Student: The target is the RNA polymerase sigma-70 region 2 domain-containing protein from a Flavobacteriales bacterium.

Target sequence: MSDQELLEGLRAHDRKVVERVYELVRPGLIKYVRDNSGTRDEALDIIQEAMLVAYLHITGPDFALTSALGTYVQGIGRNLWLKHLERYKKRYTPESHLRRSDNEA

Starting nanobody, numbered sequentially: EVQLVESGGGLVQPGGSLRLSCAASGYDFMFLNVGWYRQAPGKGREFVAAIKASGGTNYADSVKGRFTISRDNSKNTVYLQMNSLRAEDTAVYYCAAELVTLRGWEYWGQGTQVTVSS

Computed backbone of the complex, before any changes:
Amino acid sequence: MSDQELLEGLRAHDRKVVERVYELVRPGLIKYVRDNSGTRDEALDIIQEAMLVAYLHITGPDFALTSALGTYVQGIGRNLWLKHLERYKKRYTPESHLRRSDNEA
Amino acid sequence: EVQLVESGGGLVQPGGSLRLSCAASGYDFMFLNVGWYRQAPGKGREFVAAIKASGGTNYADSVKGRFTISRDNSKNTVYLQMNSLRAEDTAVYYCAAELVTLRGWEYWGQGTQVTVSS
């Protein structure tokens, strides 16, 4: 599947394309996070965040790839992990986030 | 925009089982963390279980071993299998969701009643 087909599929909410992009970036991001003080579960969370951020960027009508799509998404994931190491390793957990939503109402 | 619709509530005897469903509409289901909360009359809303977009699960201590949360991304649906139900499980059960990059609740269903009585 070409990068243009992947881009078009993401814009069209094609589940097969989203799964294909996920599989493209999964091994590299798991390795990166585990090599940099993280767990496999934390890597899986980062991949989901990276996919969403990438999706929001590329669904704009003027977006154009200057690299392979997998490379683009992987870069997002690495940056999110570095920010996680600086900001969240002491305070944030996904369960705490969901449980605290009642308190913010 | 995400809309959540719960179903599967009802009346059940102690020791019985129910399966709740939370159907999500919208293209972003696979980026949602989804959870279940419950509220008994006169009480605050309490956490029951959650499943992350990445697949990780978490449960309140009071339901561990009895309830199982799961998701089916092909159906945009999260399930809560409730076994060995007790009177104290009687409540309105709410499905809640958040995008993986946001904090806090953004999306809530209208709730489904679960009543456990003889």

Tutor: Every structure and every effect on binding here comes from computation, not experiment.

Student: In the binder's CDR3, L102 only grazes target H97. What does L102K do?

Tutor: Predicted affinity increases, and this variant becomes the incumbent. The lysine finds no lasting partner, so contacts don't explain the gain, though a charged side chain may suit an exposed position.

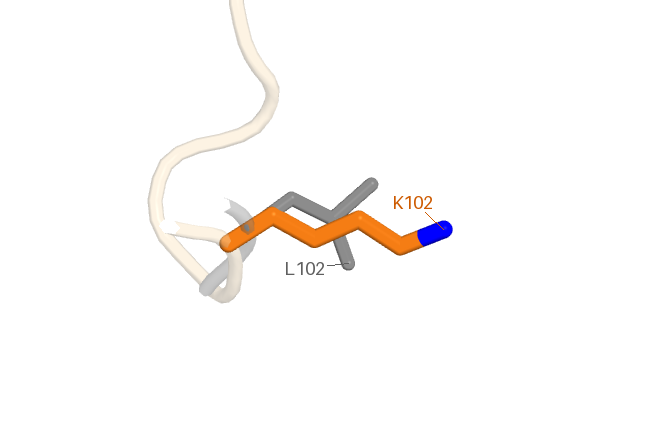
L102K, with no target residue near enough to draw; close-ups show old side chains in gray, new ones in orange and target residues in blue. Each close-up shows one of several predicted models, with close polar atoms joined by dashes; a bond that most other predictions lack is treated as absent in the text.

Student: CDR1's Y27 rests on target H13 and Y55, while CDR2's S54 touches target L44 and hydrogen-bonds to D45. What about Y27W/S54F?

Tutor: That is a poorer predicted binder. The pose shifts, with W27 on target Y55 and L56, and F54 on V18, Y22 and Q48. Binder K52 and A53 lose their packing on target D45 and Q48. Disturbing CDR2 may be the cost, but neither edit is isolated.

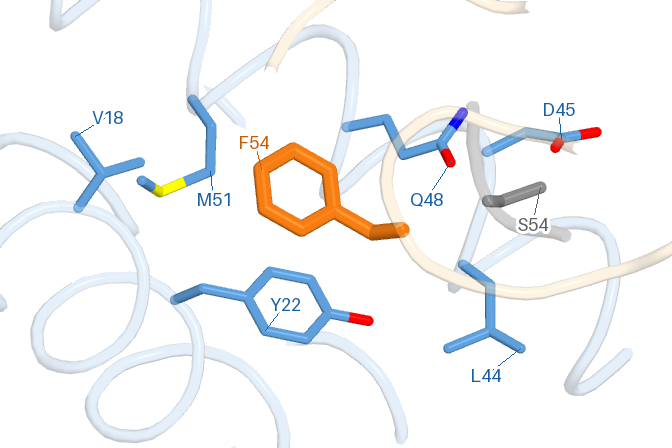
S54F with target V18, Y22, L44, D45, Q48 and M51.

Student: N33 in CDR1 leans on target L98. How does N33A fare?

Tutor: Predicted affinity is far lower, and no reliable pose emerges. Asparagine may support the binding loops as well as touching the target.

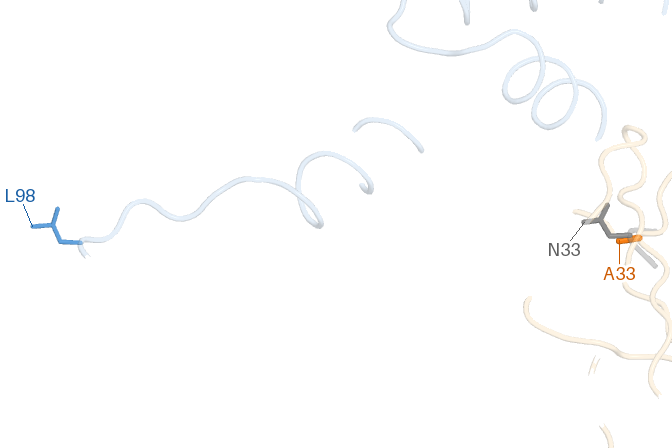
N33A with target L98.

Student: And S54D alone, replacing the serine that bonds to target D45?

Tutor: The calculation strongly disfavors it and yields no trustworthy pose. A carboxylate would probably repel D45, where the serine hydroxyl can donate a hydrogen bond.

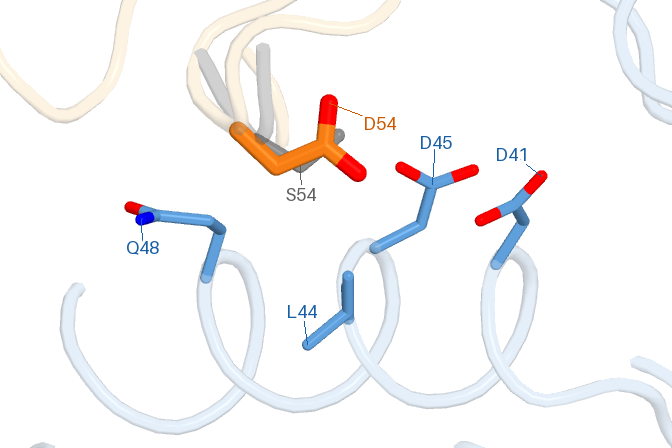
S54D laid onto the earlier design's pose, with target D41, L44, D45 and Q48.

Student: F31 in CDR1 lies against target M51 and L52. What if F31Y/S54G changes both it and that serine?

Tutor: Predicted affinity decreases sharply, and the binder's placement is uncertain. Tyrosine brings a hydroxyl to a nonpolar patch, and glycine removes the one that meets D45. Either could be responsible.

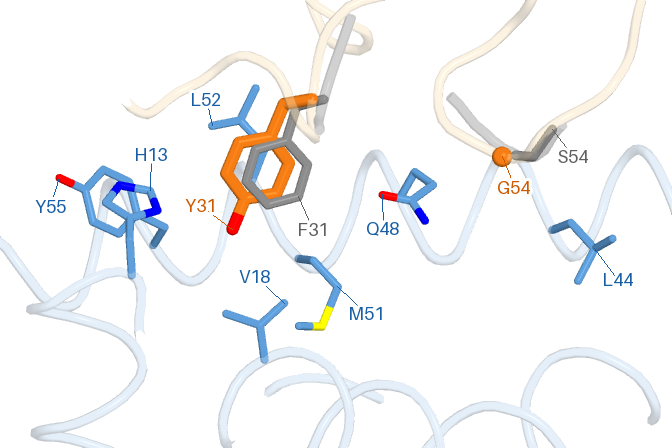
F31Y/S54G with target H13, V18, L44, Q48, M51, L52 and Y55.

Student: S54N puts an amide where serine meets target L44 and D45. How does that compare?

Tutor: It is a much poorer predicted binder. N54 still touches L44 and hydrogen-bonds to D45, but no longer packs against D45. Having the bond is apparently not enough, and serine's particular geometry may matter.

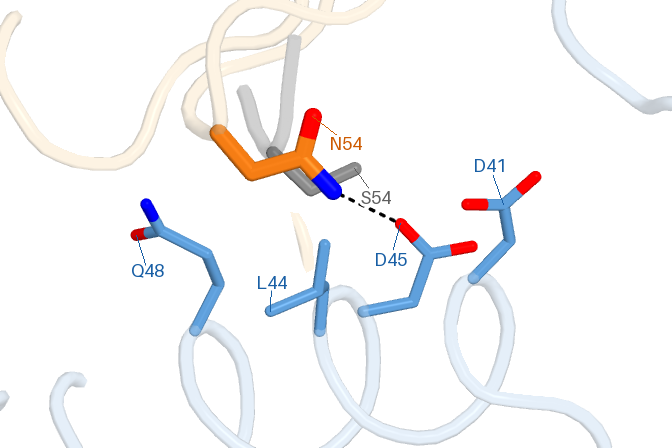
S54N with target D41, L44, D45 and Q48.

Student: The binder's E98, in CDR3, just brushes target L98. What comes of E98K?

Tutor: It is computed to be favorable and joins L102K in the incumbent. The pose shifts, K98 makes no persistent contact, and binder K52 stops packing on target D45. Reversing the charge might suit the acidic target surface, but no new salt bridge confirms that.

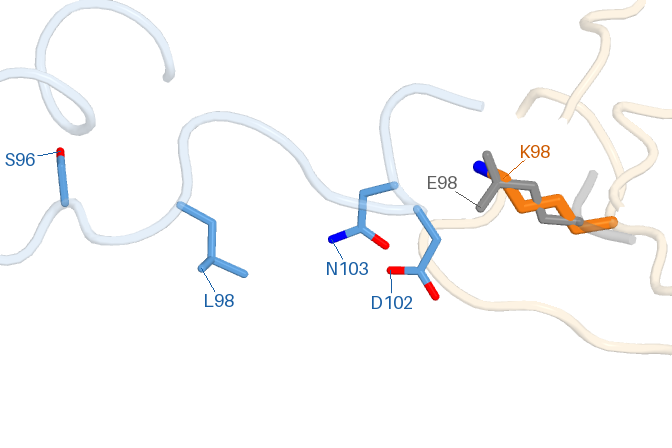
E98K with target S96, L98, D102 and N103.

Student: CDR3's W105 sits against the target's terminal A105. What happens with W105K?

Tutor: Predicted affinity is lower. The pose moves and the lysine has no regular partner, which suggests the broad ring is a better resting place for the target's tail.

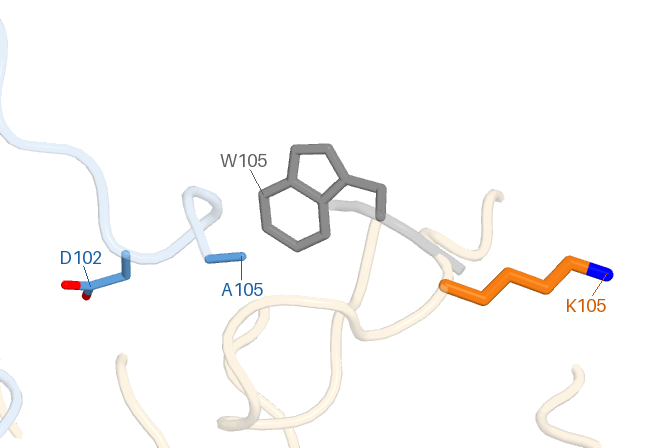
W105K with target D102 and A105.

Student: In this incumbent, binder N33 touches target A105 and hydrogen-bonds to its backbone. What does N33A do now?

Tutor: The calculation disfavors it again, though less severely. Alanine loses those contacts, and binder S54 stops packing on target D45. Since the edit costs something whichever residue N33 touches, a role in shaping the binder seems plausible.

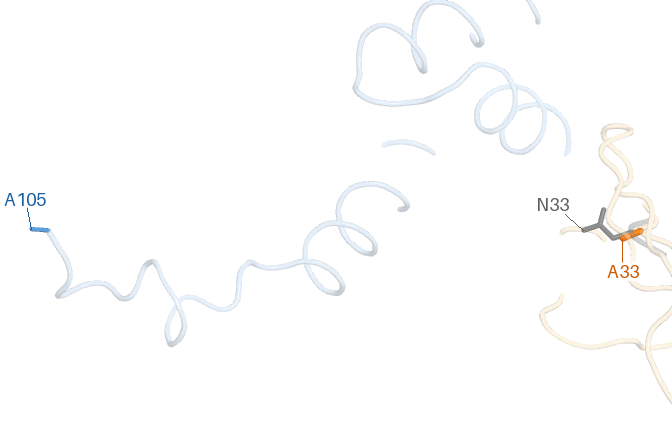
N33A with target A105.

Student: Binder F31 now covers target V18, M51 and L52. What about F31W?

Tutor: Predicted affinity is essentially unchanged, so the incumbent stays. Tryptophan keeps those partners and adds target Y55. The patch seems to accept a larger ring without rewarding it.

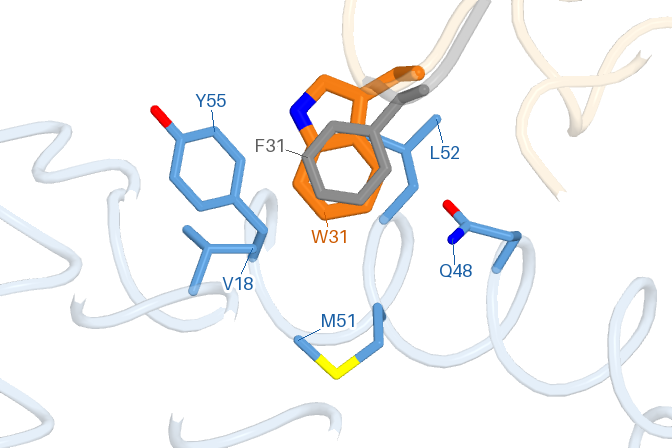
F31W with target V18, Q48, M51, L52 and Y55.

Student: Neither D28 nor V34 in CDR1 is in steady contact with the target. How does D28T/V34F turn out?

Tutor: Predicted affinity is much higher, and both edits enter the incumbent. Neither new residue makes a lasting contact, so the effect is presumably indirect. Removing a negative charge or bracing CDR1 from within could help, but the credit can't be divided.

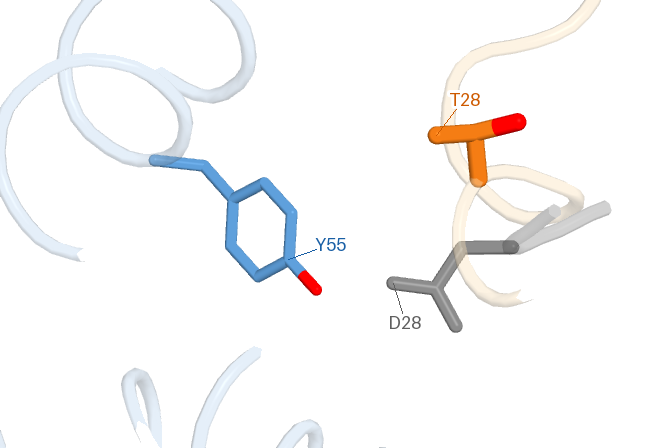
D28T with target Y55.

Student: CDR2's K52 forms a salt bridge with target D45, and CDR3's V100 nestles against Q48, E49 and L52. What of K52A/V100P?

Tutor: The pair is computed to be highly unfavorable. In a shifted pose, A52 touches target L98, and P100 meets D45 and Q48. The salt bridge is gone, as is binder S54's hydrogen bond to D45. Those losses are a likely cause, though proline may also distort CDR3.

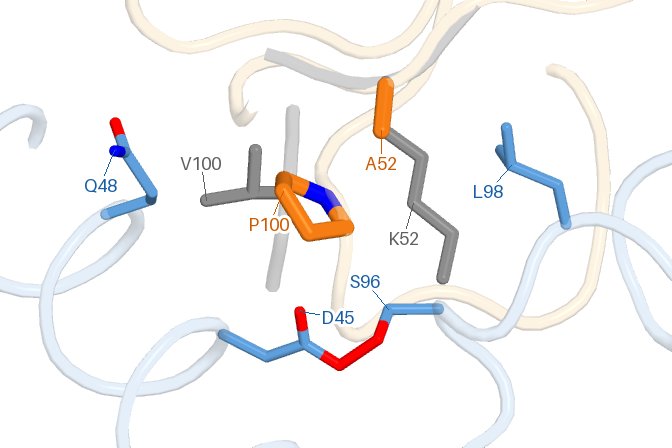
K52A/V100P, the old binder laid onto the new pose, with target D45, Q48, S96 and L98.

Student: The incumbent's F31 spans target V18, M51, L52 and Y55. What does F31L give?

Tutor: A far poorer predicted binder. Leucine reaches only L52. Given that tryptophan is tolerated, the patch seems to need the breadth of an aromatic ring as well as hydrophobicity.

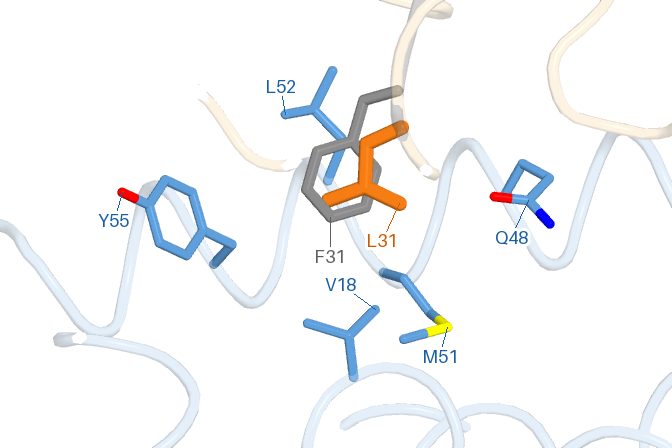
F31L with target V18, Q48, M51, L52 and Y55.

Student: F31E/A53L changes that same ring, plus the CDR2 alanine lying against target Q48. What is the result?

Tutor: Predicted affinity decreases steeply, with no dependable pose. Glutamate would put a charge into the nonpolar patch and leucine might crowd Q48, but their effects can't be separated.

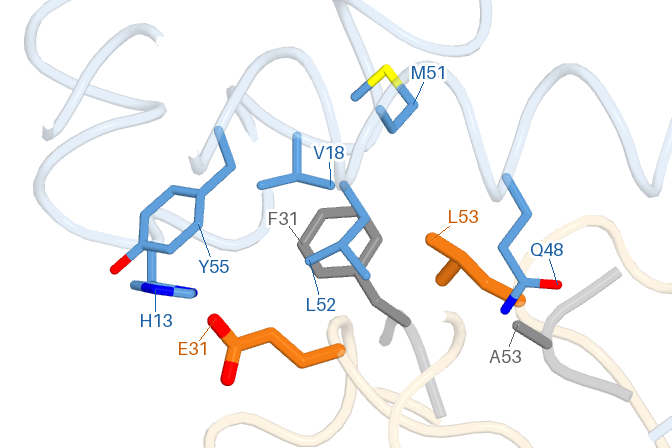
F31E/A53L with target H13, V18, Q48, M51, L52 and Y55.

Student: And A53I by itself, at that contact with target Q48?

Tutor: It is heavily disfavored by the calculation. Isoleucine still touches Q48, and framework N76 gains a hydrogen bond to target R15, but binder S54 loses its packing on D45. The extra bulk probably nudges the neighboring serine out of place.

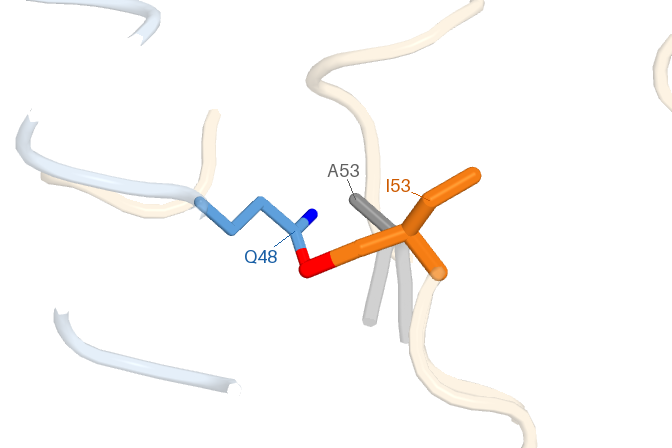
A53I with target Q48.

Student: Binder T28 has no regular partner, and CDR3's R103 sits near the like-charged target R87. How about T28L/R103L?

Tutor: Predicted affinity stays about level, and neither edit is kept. L28 and binder Y27 both pick up target Y55, while L103 has no stable contact. Added packing and the removal of a possible repulsion bring no net benefit.

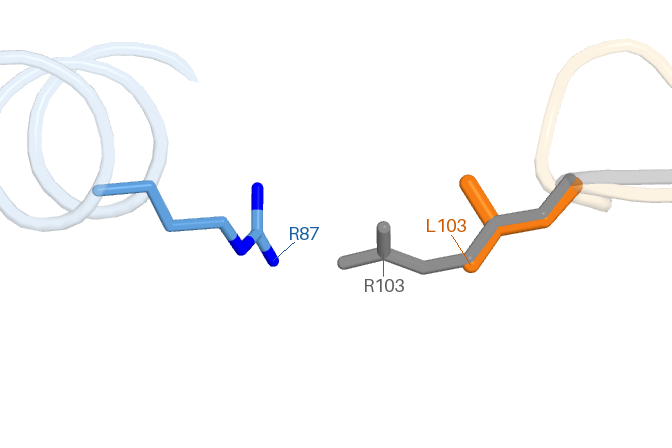
R103L with target R87.

Student: What about R103Y alone, replacing the arginine beside target R87?

Tutor: The calculation is indifferent, so the incumbent stands. Tyrosine merely skims target R87 and D102. The two arginines probably repel each other little, perhaps because water screens their charges.

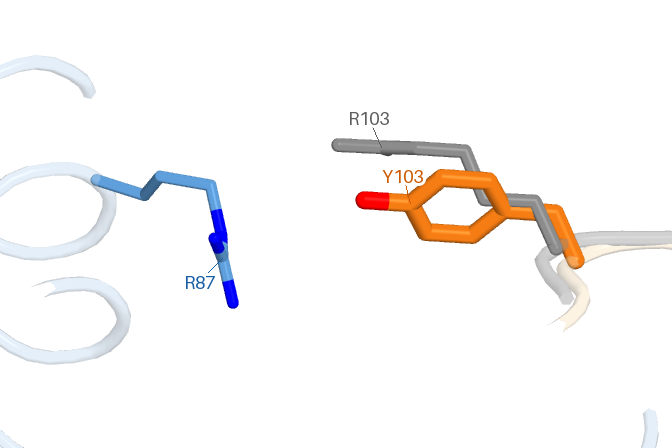
R103Y with target R87.

Student: Binder V100 fits against target Q48, E49 and L52. What does V100L do?

Tutor: Predicted affinity decreases. Leucine keeps the same partners, and binder Y27 and M30 gain contacts with target Y55 and Q48, but F31 lets go of V18. The longer side chain may disturb how CDR1 sits.

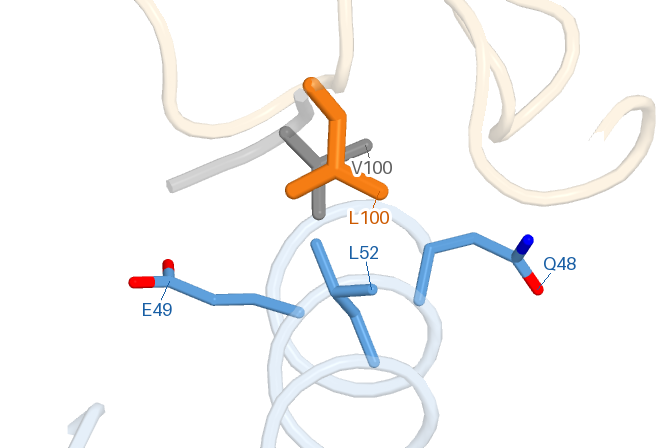
V100L with target Q48, E49 and L52.

Student: Which design comes out best overall?

Tutor: The one carrying D28T/V34F/E98K/L102K, a far better predicted binder than the start, with a confidently modelled interface. None of those edited residues steadily touches the target.

Its sequence: EVQLVESGGGLVQPGGSLRLSCAASGYTFMFLNFGWYRQAPGKGREFVAAIKASGGTNYADSVKGRFTISRDNSKNTVYLQMNSLRAEDTAVYYCAAKLVTKRGWEYWGQGTQVTVSS

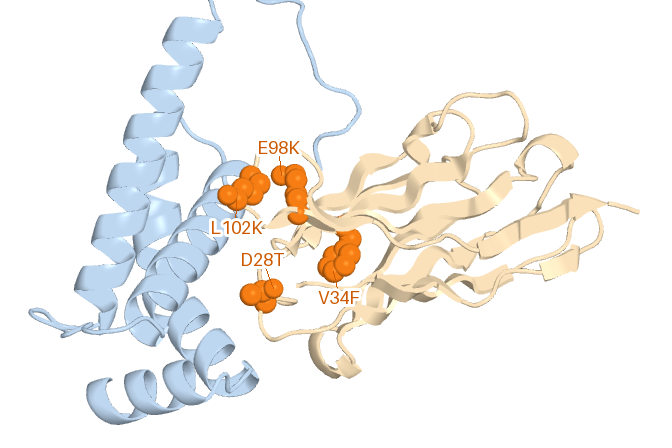
The final complex, with the target in pale blue, the binder in pale orange and the side chains that differ from the start as orange spheres.

Student: So what does this target want from a binder?

Tutor: The predictions favor a broad aromatic, phenylalanine or tryptophan, at binder position 31, covering target V18, M51, L52 and Y55. Beside it, binder Y27 meets target H13, and M30 meets R15, V18 and E19. In CDR2 they favor a small alanine at 53 against target Q48 and serine at 54 bonding to D45. Binder K52 also pairs with D45, though it is never changed alone. In CDR3, L99, a compact V100 and T101 gather around target L52, while W105 holds the target's tail.

Away from those contacts, the predictions favor keeping the binder's N33, placing lysines at 98 and 102, and combining T28 with F34. Position 103 appears tolerant. Avoid leucine at 31 or 100, bulk at 53, aspartate or asparagine at 54, and lysine at 105.